# A minibinder for a cyclic nucleotide-binding domain-containing protein

The binder covers a surface made of neighboring strands, a loop and one face of a helix, where hydrophobic side chains lie among lysines, arginines and histidines. This surface belongs to a cyclic nucleotide-binding domain-containing protein from Verrucomicrobiota.

Target sequence: MSSLSSPKLPAQGILEPLGDEDRDILSGYGEFLPVQPGQHLIEEGQQQNSLFFVVSGKFHATAMRGGHKVLLGSIQKGETIGEINLLDPNVASASVTAVEFSQVWRIDGATLESYINEYPRAAAWLLIGVGRTISHRLRAVNEKIAAFYSA

Starting minibinder, 69 residues: QSPLLEGKSYIIVSISKDSVTLFFEETGEEKTFSANGDGSSEDKEVFEAIAKDENFMHLKLLLFLFSNQ

Structure prediction before any mutation:
Amino acid sequence: MSSLSSPKLPAQGILEPLGDEDRDILSGYGEFLPVQPGQHLIEEGQQQNSLFFVVSGKFHATAMRGGHKVLLGSIQKGETIGEINLLDPNVASASVTAVEFSQVWRIDGATLESYINEYPRAAAWLLIGVGRTISHRLRAVNEKIAAFYSA
Amino acid sequence: QSPLLEGKSYIIVSISKDSVTLFFEETGEEKTFSANGDGSSEDKEVFEAIAKDENFMHLKLLLFLFSNQ
Repeated sequence: MSSLSSPKLPAQGILEPLGDEDRDILSGYGEFLPVQPGQHLIEEGQQQNSLFFVVSGKFHATAMRGGHKVLLGSIQKGETIGEINLLDPNVASASVTAVEFSQVWRIDGATLESYINEYPRAAAWLLIGVGRTISHRLRAVNEKIAAFYSA
Repeated sequence: QSPLLEGKSYIIVSISKDSVTLFFEETGEEKTFSANGDGSSEDKEVFEAIAKDENFMHLKLLLFLFSNQ
């Protein structure tokens, strides 16, 4: 008799190119974590080397600019956090805070390296998913810049 | 600094020509403060307090670039 309440990684976002078996194996390399409302998942300016996938809930990405906390975006179920730092490690450029009770899946860079070494074919597809996500964001920013100059 | 914002934790969600939208972290309330029309003098005071910030135009551009539309 199967458990219907076990958390799973869906075929969404960066995970879309992975087959079901590869995704199940990947899930075992990370951990599912509850996040309370108001809890910081990431703090701006601190070293950040983990990738997160939002299983449920909602987060705000914010940054301090000119003494003000500003909303850079909302991150919801099926979306990811930290994929840019995965490929190009740096300090966190934004704080990420839970708006409501949430659950995430987390994998750190060292553990992801182990997955890449053990399952390189699946890891290649994961990295294609990351690349597609970054490409879509870049195109969206370019479109906004073009619109700004056309106004 | 506006007394209406003193001591409150908020996130600037958006900025338009004559209004600002804030999300208040302790209550979860999102409210737009407008300087035009029949808006209250308190709403206008909040908008102007944020609009006086030396970084106001930078904040407008940042919020425009990172908005979901």

The binder's first strand pairs with a target strand, while its second helix reaches across to the target helix. All structures and outcomes here are computed predictions, with no binding measurements behind them. Each candidate is made from, and compared with, the best design so far: the incumbent.

## Candidate 1: I12T + D53P

Problem: Does I12T + D53P make the predicted association less stable?

Solution: Yes, it becomes less stable. Binder Ile12 pairs its backbone with target Lys69 and Leu71 and rests against His68 and Val70, while binder Asp53 hydrogen-bonds to target His68. The candidate cannot be placed reliably, and either mutation could be responsible.

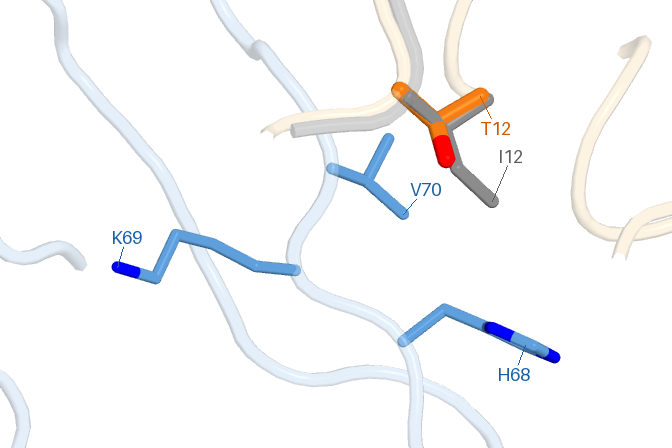
I12T beside target His68, Lys69 and Val70, with the old side chain gray, the new one orange and target residues blue. Throughout, dashed lines are the polar contacts of just the one model drawn; the text goes by what most predictions agree on, which may be fewer bonds.

## Candidate 2: Y10H

Problem: Is the effect of Y10H on predicted affinity positive, negative or null?

Solution: Essentially null. Binder Tyr10 only grazes target His68 and Lys69, and histidine grazes just Lys69, so there seems little to lose.

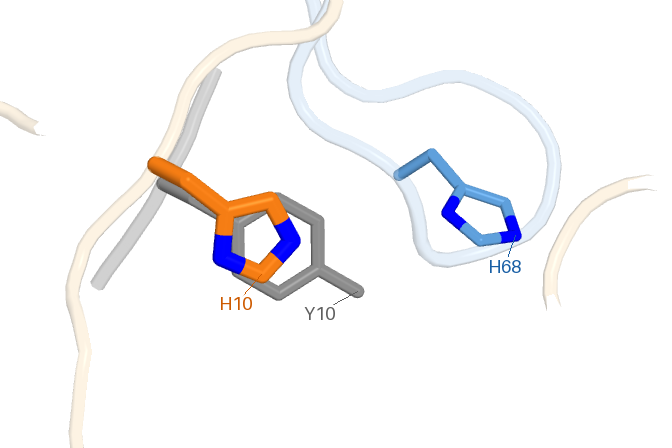
Y10H near target His68.

## Candidate 3: S67G

Problem: Will S67G let the modelled binder engage the target more strongly?

Solution: No, about as strongly. Glycine loses serine's side-chain hydrogen bond to target Lys144 but keeps the backbone one. Binder Phe64 also loses its backbone bond to that lysine, while binder Leu63, Leu65 and Phe66 gain contacts with target Val70, Ile145 and Val141, respectively. These changes may cancel out.

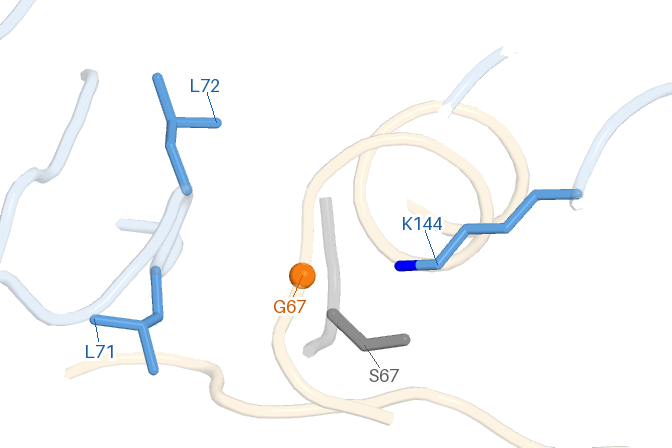
S67G with target Leu71, Leu72 and Lys144.

## Candidate 4: H58Y + L65I

Problem: If H58Y + L65I is the only difference from the incumbent, does predicted binding remain the same?

Solution: No, it increases, and both mutations carry forward. Binder His58 has no steady partner, whereas Tyr58 lies against target Arg65. Binder position 65 trades a backbone hydrogen bond to target Lys144 for hydrophobic contact with Val141 and Ile145. Added packing at either position could explain the gain.

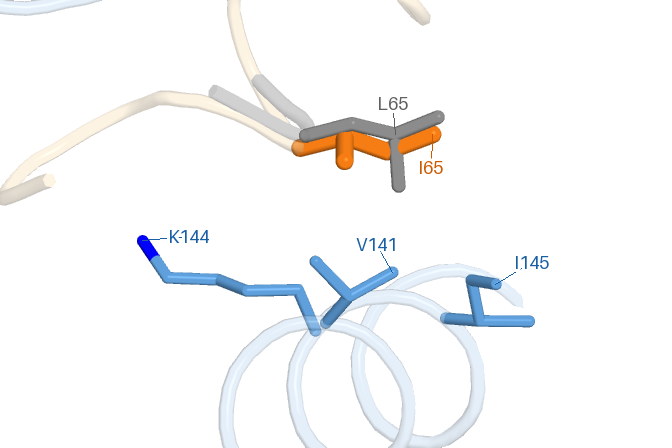
L65I with target Val141, Lys144 and Ile145.

## Candidate 5: Y10L

Problem: Does Y10L destabilize the modelled complex?

Solution: No, stability is about the same. Leucine merely brushes target Lys69, again suggesting that binder position 10 is peripheral. Binder Asp53 adds packing against target His68, without evident benefit.

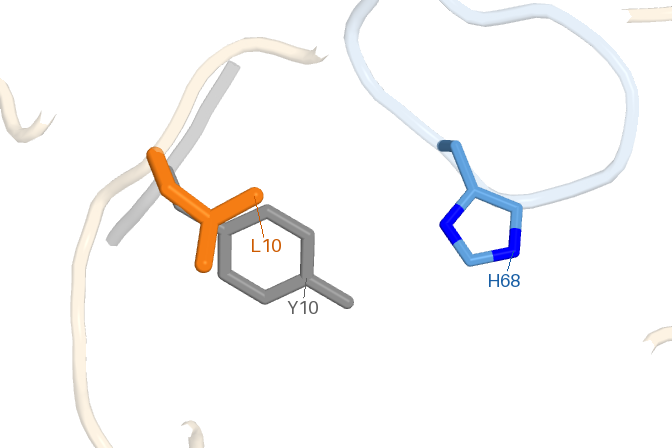
Y10L near target His68.

## Candidate 6: L61W

Problem: Is the computed effect of L61W on affinity positive, negative or null?

Solution: Positive, so Trp61 joins the incumbent. Both side chains contact target Phe148, but tryptophan's broad ring system probably suits that aromatic partner better. The gain comes despite binder Ile12 and Leu62 losing contact with target Val70 and Leu72, respectively.

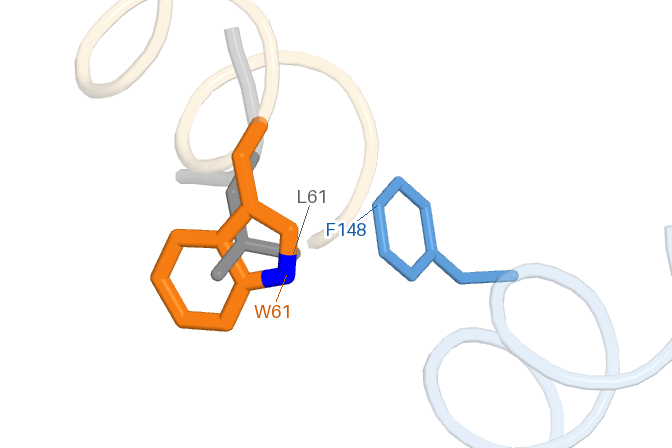
L61W beside target Phe148.

## Candidate 7: I11Q + I65L

Problem: Should we expect the binder to engage more strongly with I11Q + I65L?

Solution: No, predicted engagement is far weaker. Binder Ile11 nestles among target Thr62, Lys69, Val70 and Leu71, and binder Ile65 now sits against target Lys144 and Ile145. The candidate has no dependable placement, and this pair alone cannot tell us which mutation matters.

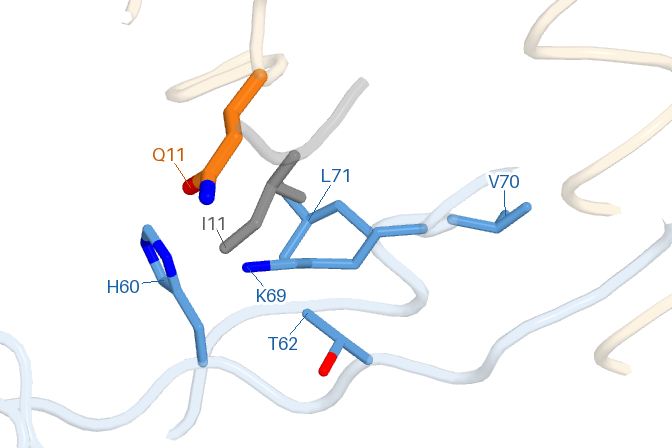
I11Q with target His60, Thr62, Lys69, Val70 and Leu71.

## Candidate 8: I11Q

Problem: With I11Q as the only difference, does predicted binding stay the same?

Solution: No, it falls sharply. Again no reliable arrangement emerges, so I11Q suffices without I65L. Glutamine's polar amide is probably a poor substitute for isoleucine's hydrocarbon against target Val70, Leu71 and the nonpolar parts of Thr62 and Lys69.

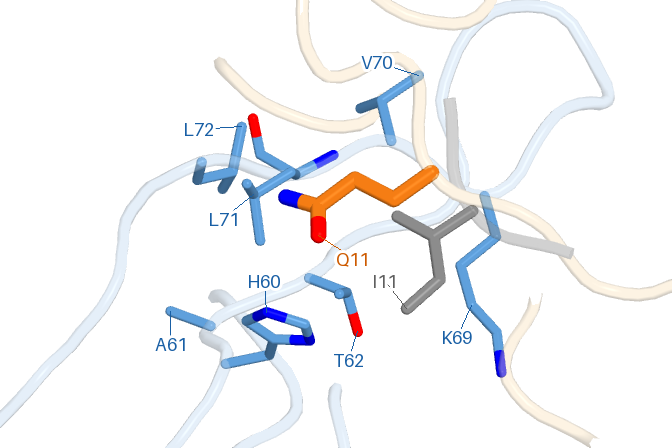
The I11Q variant laid onto the earlier design's pose, with target residues including Thr62, Lys69, Val70 and Leu71.

## Candidate 9: D53A + F66A

Problem: Does D53A + F66A make the computed association less stable?

Solution: Yes, stability drops. Binder Ala53 loses aspartate's hydrogen bond to target His68, and binder Asn55 loses its hydrogen bond and packing with target Gly66. Binder Ala66 still reaches target Leu72, though with a much smaller side chain. Binder Ile12 and Leu62 regain their earlier contacts, apparently without making up the difference.

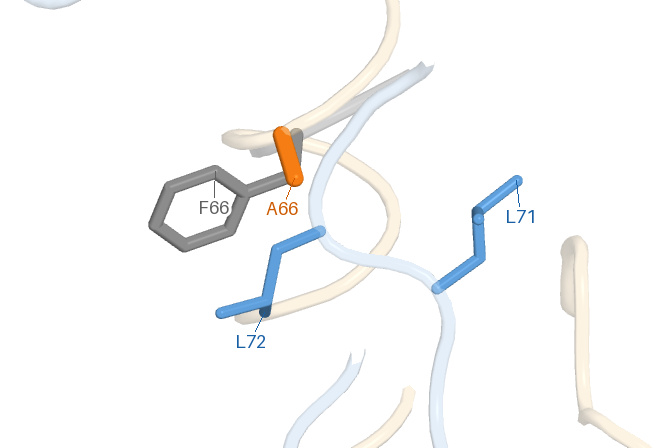
F66A with target Leu71 and Leu72.

## Candidate 10: E25R + Q69S

Problem: Is E25R + Q69S positive, negative or null for predicted affinity?

Solution: Strongly negative. Binder Glu25 forms a salt bridge with target Lys69, while binder Gln69 has no steady contact at this stage. The candidate's placement is uncertain, but putting a positive charge opposite the lysine seems the likelier cause, although neither mutation is tested alone.

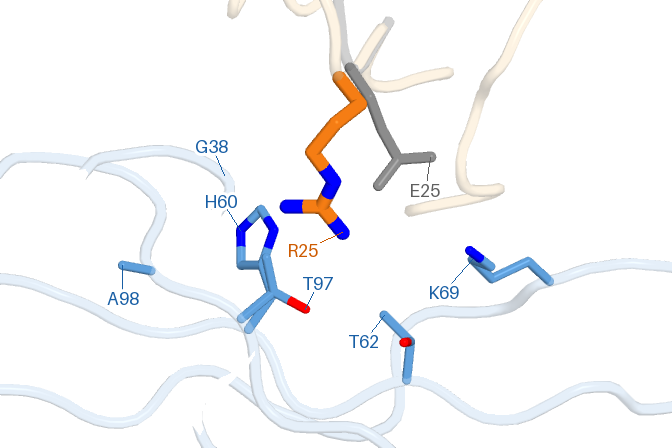
E25R with target residues including His60, Thr62 and Lys69.

## Candidate 11: Y10W + I11Y

Problem: Will Y10W + I11Y let the modelled binder engage more strongly?

Solution: Yes, more strongly, and both mutations are kept. Binder Tyr11 gives up target Val70, retains Thr62, Lys69 and Leu71, and adds packing and a hydrogen bond with His60. Unlike glutamine, tyrosine offers a polar group on a large nonpolar ring, which may explain the contrast. Binder Trp10 stays peripheral, while binder Ile12 and Tyr58 pick up target Val70 and Gly66, respectively. The contacts point toward Tyr11, but the result belongs to the pair.

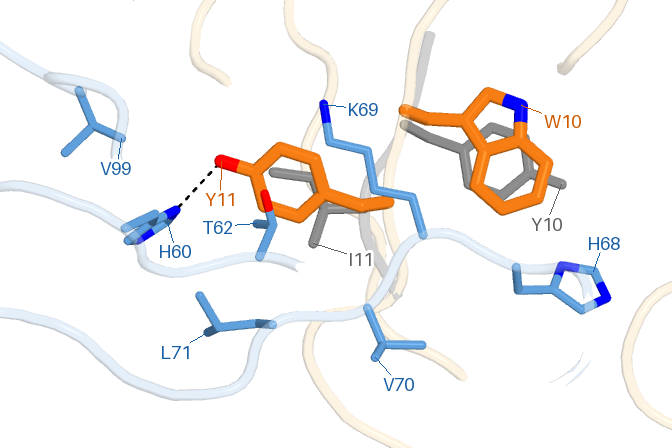
Y10W + I11Y with target residues including His60, Thr62, His68, Lys69 and Leu71.

## Candidate 12: L63A + F64R

Problem: If only L63A + F64R separates candidate from incumbent, is predicted binding unchanged?

Solution: No, it decreases greatly. Binder Phe64 lies against target Lys144 and Phe148. Arginine keeps only Phe148 and may be repelled by the lysine. Binder Ala63 loses leucine's faint contact with target Val70 and Leu71, although binder Ile65 gains a backbone hydrogen bond to target Lys144. Either mutation may contribute to the drop.

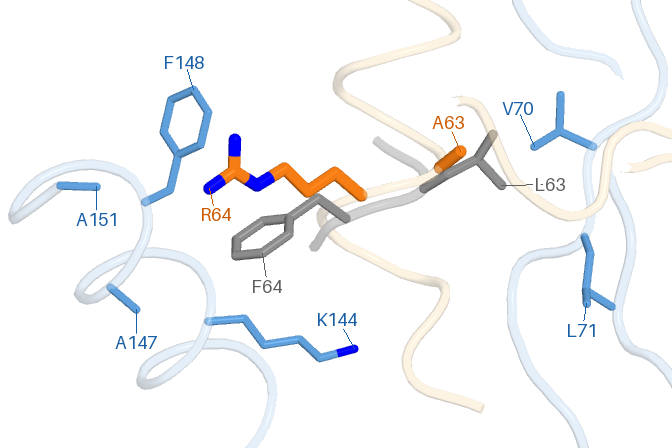
L63A + F64R with target residues including Val70, Leu71, Lys144 and Phe148.

## Candidate 13: Y11V + S67N

Problem: Does Y11V + S67N lower the predicted stability of the complex?

Solution: Yes, it does. Binder Val11 recovers target Val70 but loses both interactions with His60, a plausible cause. Binder Asn67 bonds to target Lys144 through its backbone instead of its side chain, contacts Leu72 and hydrogen-bonds to the Leu71 backbone. Binder Phe66 shifts from target Leu72 to Val141, and binder Gln69 gains a hydrogen bond to target Ser74. New contacts need not add up to a better interface.

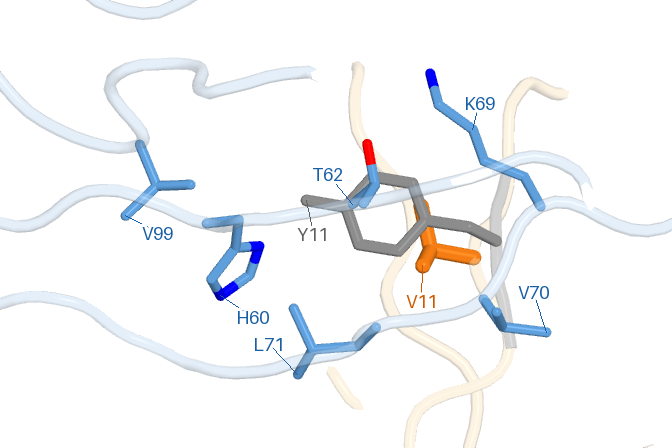
Y11V with target residues including His60, Thr62, Val70 and Leu71.

## Candidate 14: F66R

Problem: Is the effect of F66R on modelled affinity positive, negative or null?

Solution: Negative. Arginine keeps the contact with target Leu72, hydrogen-bonds to the Leu71 backbone and adds a bond from its own backbone to Lys144. Yet binder Phe64 and Ile65 both stop packing against that lysine. This loss, perhaps with the cost of a charge beside leucines, seems to outweigh the new bonds.

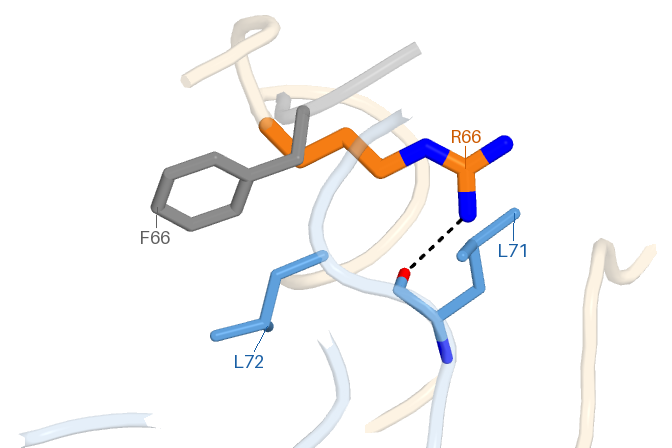
F66R with target Leu71 and Leu72.

## Candidate 15: L59H + Q69P

Problem: Will L59H + Q69P strengthen predicted engagement?

Solution: No, it becomes much weaker. Binder Leu59 rests on target Arg65 and His68, and binder Gln69 by now shares a backbone hydrogen bond with target Ser74. Neither replacement holds a steady contact. Binder Asn55 loses its bond to target Gly66 and binder Tyr58 leaves target Arg65 and Gly66, while binder Phe56 meets target His68 and Val70. The hold around the target loop appears disrupted, though we cannot assign this to one mutation.

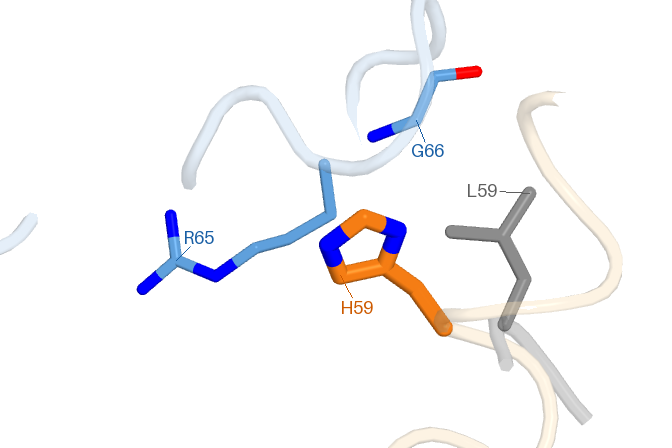
L59H with target Arg65 and Gly66, the old binder laid onto the new pose.

## Candidate 16: Y11I + I65L

Problem: With Y11I + I65L as the sole difference, does computed binding hold steady?

Solution: No, it falls steeply. Binder Ile11 regains target Val70 but forfeits His60, binder Leu65 only skims target Lys144 and Ile145, and binder Tyr58 loses target Gly66. Restoring these starting residues suggests that Tyr11, Ile65 or both matter, since keeping Trp10, Tyr58 and Trp61 does not prevent the fall.

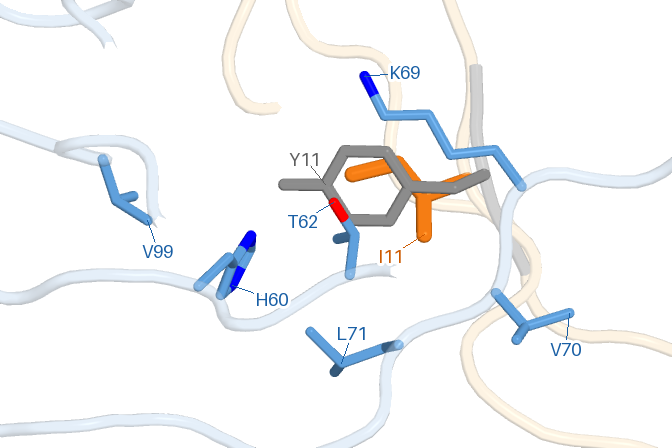
Y11I with target residues including His60, Thr62, Val70 and Leu71.

## The final design and what the target wants

Candidate 11 is the overall best. It carries Y10W + I11Y + H58Y + L61W + L65I, has a confidently modelled interface and is predicted to bind far better than the start.

Final sequence: QSPLLEGKSWYIVSISKDSVTLFFEETGEEKTFSANGDGSSEDKEVFEAIAKDENFMYLKWLLFIFSNQ

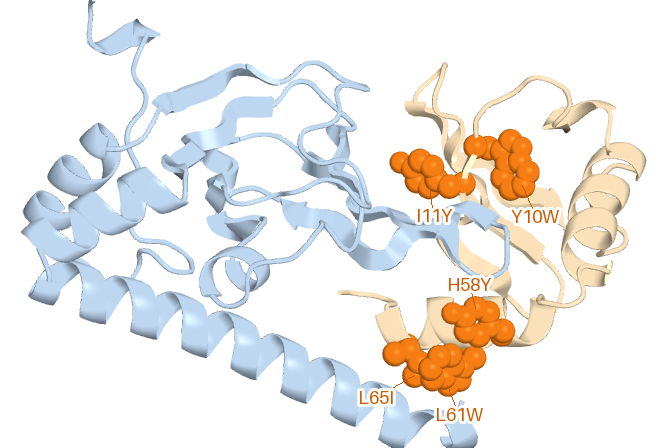
The whole final complex, with the target pale blue, the binder pale orange and side chains that differ from the start as orange spheres.

Along the target's strands, the predictions favor backbone pairing through binder Ile12 and a substantial nonpolar side chain at binder position 11. The best design uses tyrosine there, which also hydrogen-bonds to target His60. Binder position 10 tolerates several side chains.

On the binder's second helix, they favor aromatic and hydrophobic residues. Trp61 and Phe64 meet target Phe148, Ile65 meets target Lys144 and Ile145, Phe66 meets target Leu72, and Tyr58 and Leu59 meet target Arg65. The binder's acidic Glu25 and Asp53, facing target Lys69 and His68, also appear worth keeping, whereas the side-chain bond of binder Ser67 seems dispensable.

The clearest things to avoid are glutamine at binder position 11 and arginine at 66, each unfavorable on its own. Arginine at 25 or 64 and histidine at 59 are suspect, though seen only in paired mutations. Overall, the predictions favor preserving nonpolar packing, keeping added positive charge away from the target's lysines, and adding hydrogen bonds only where the packing largely survives.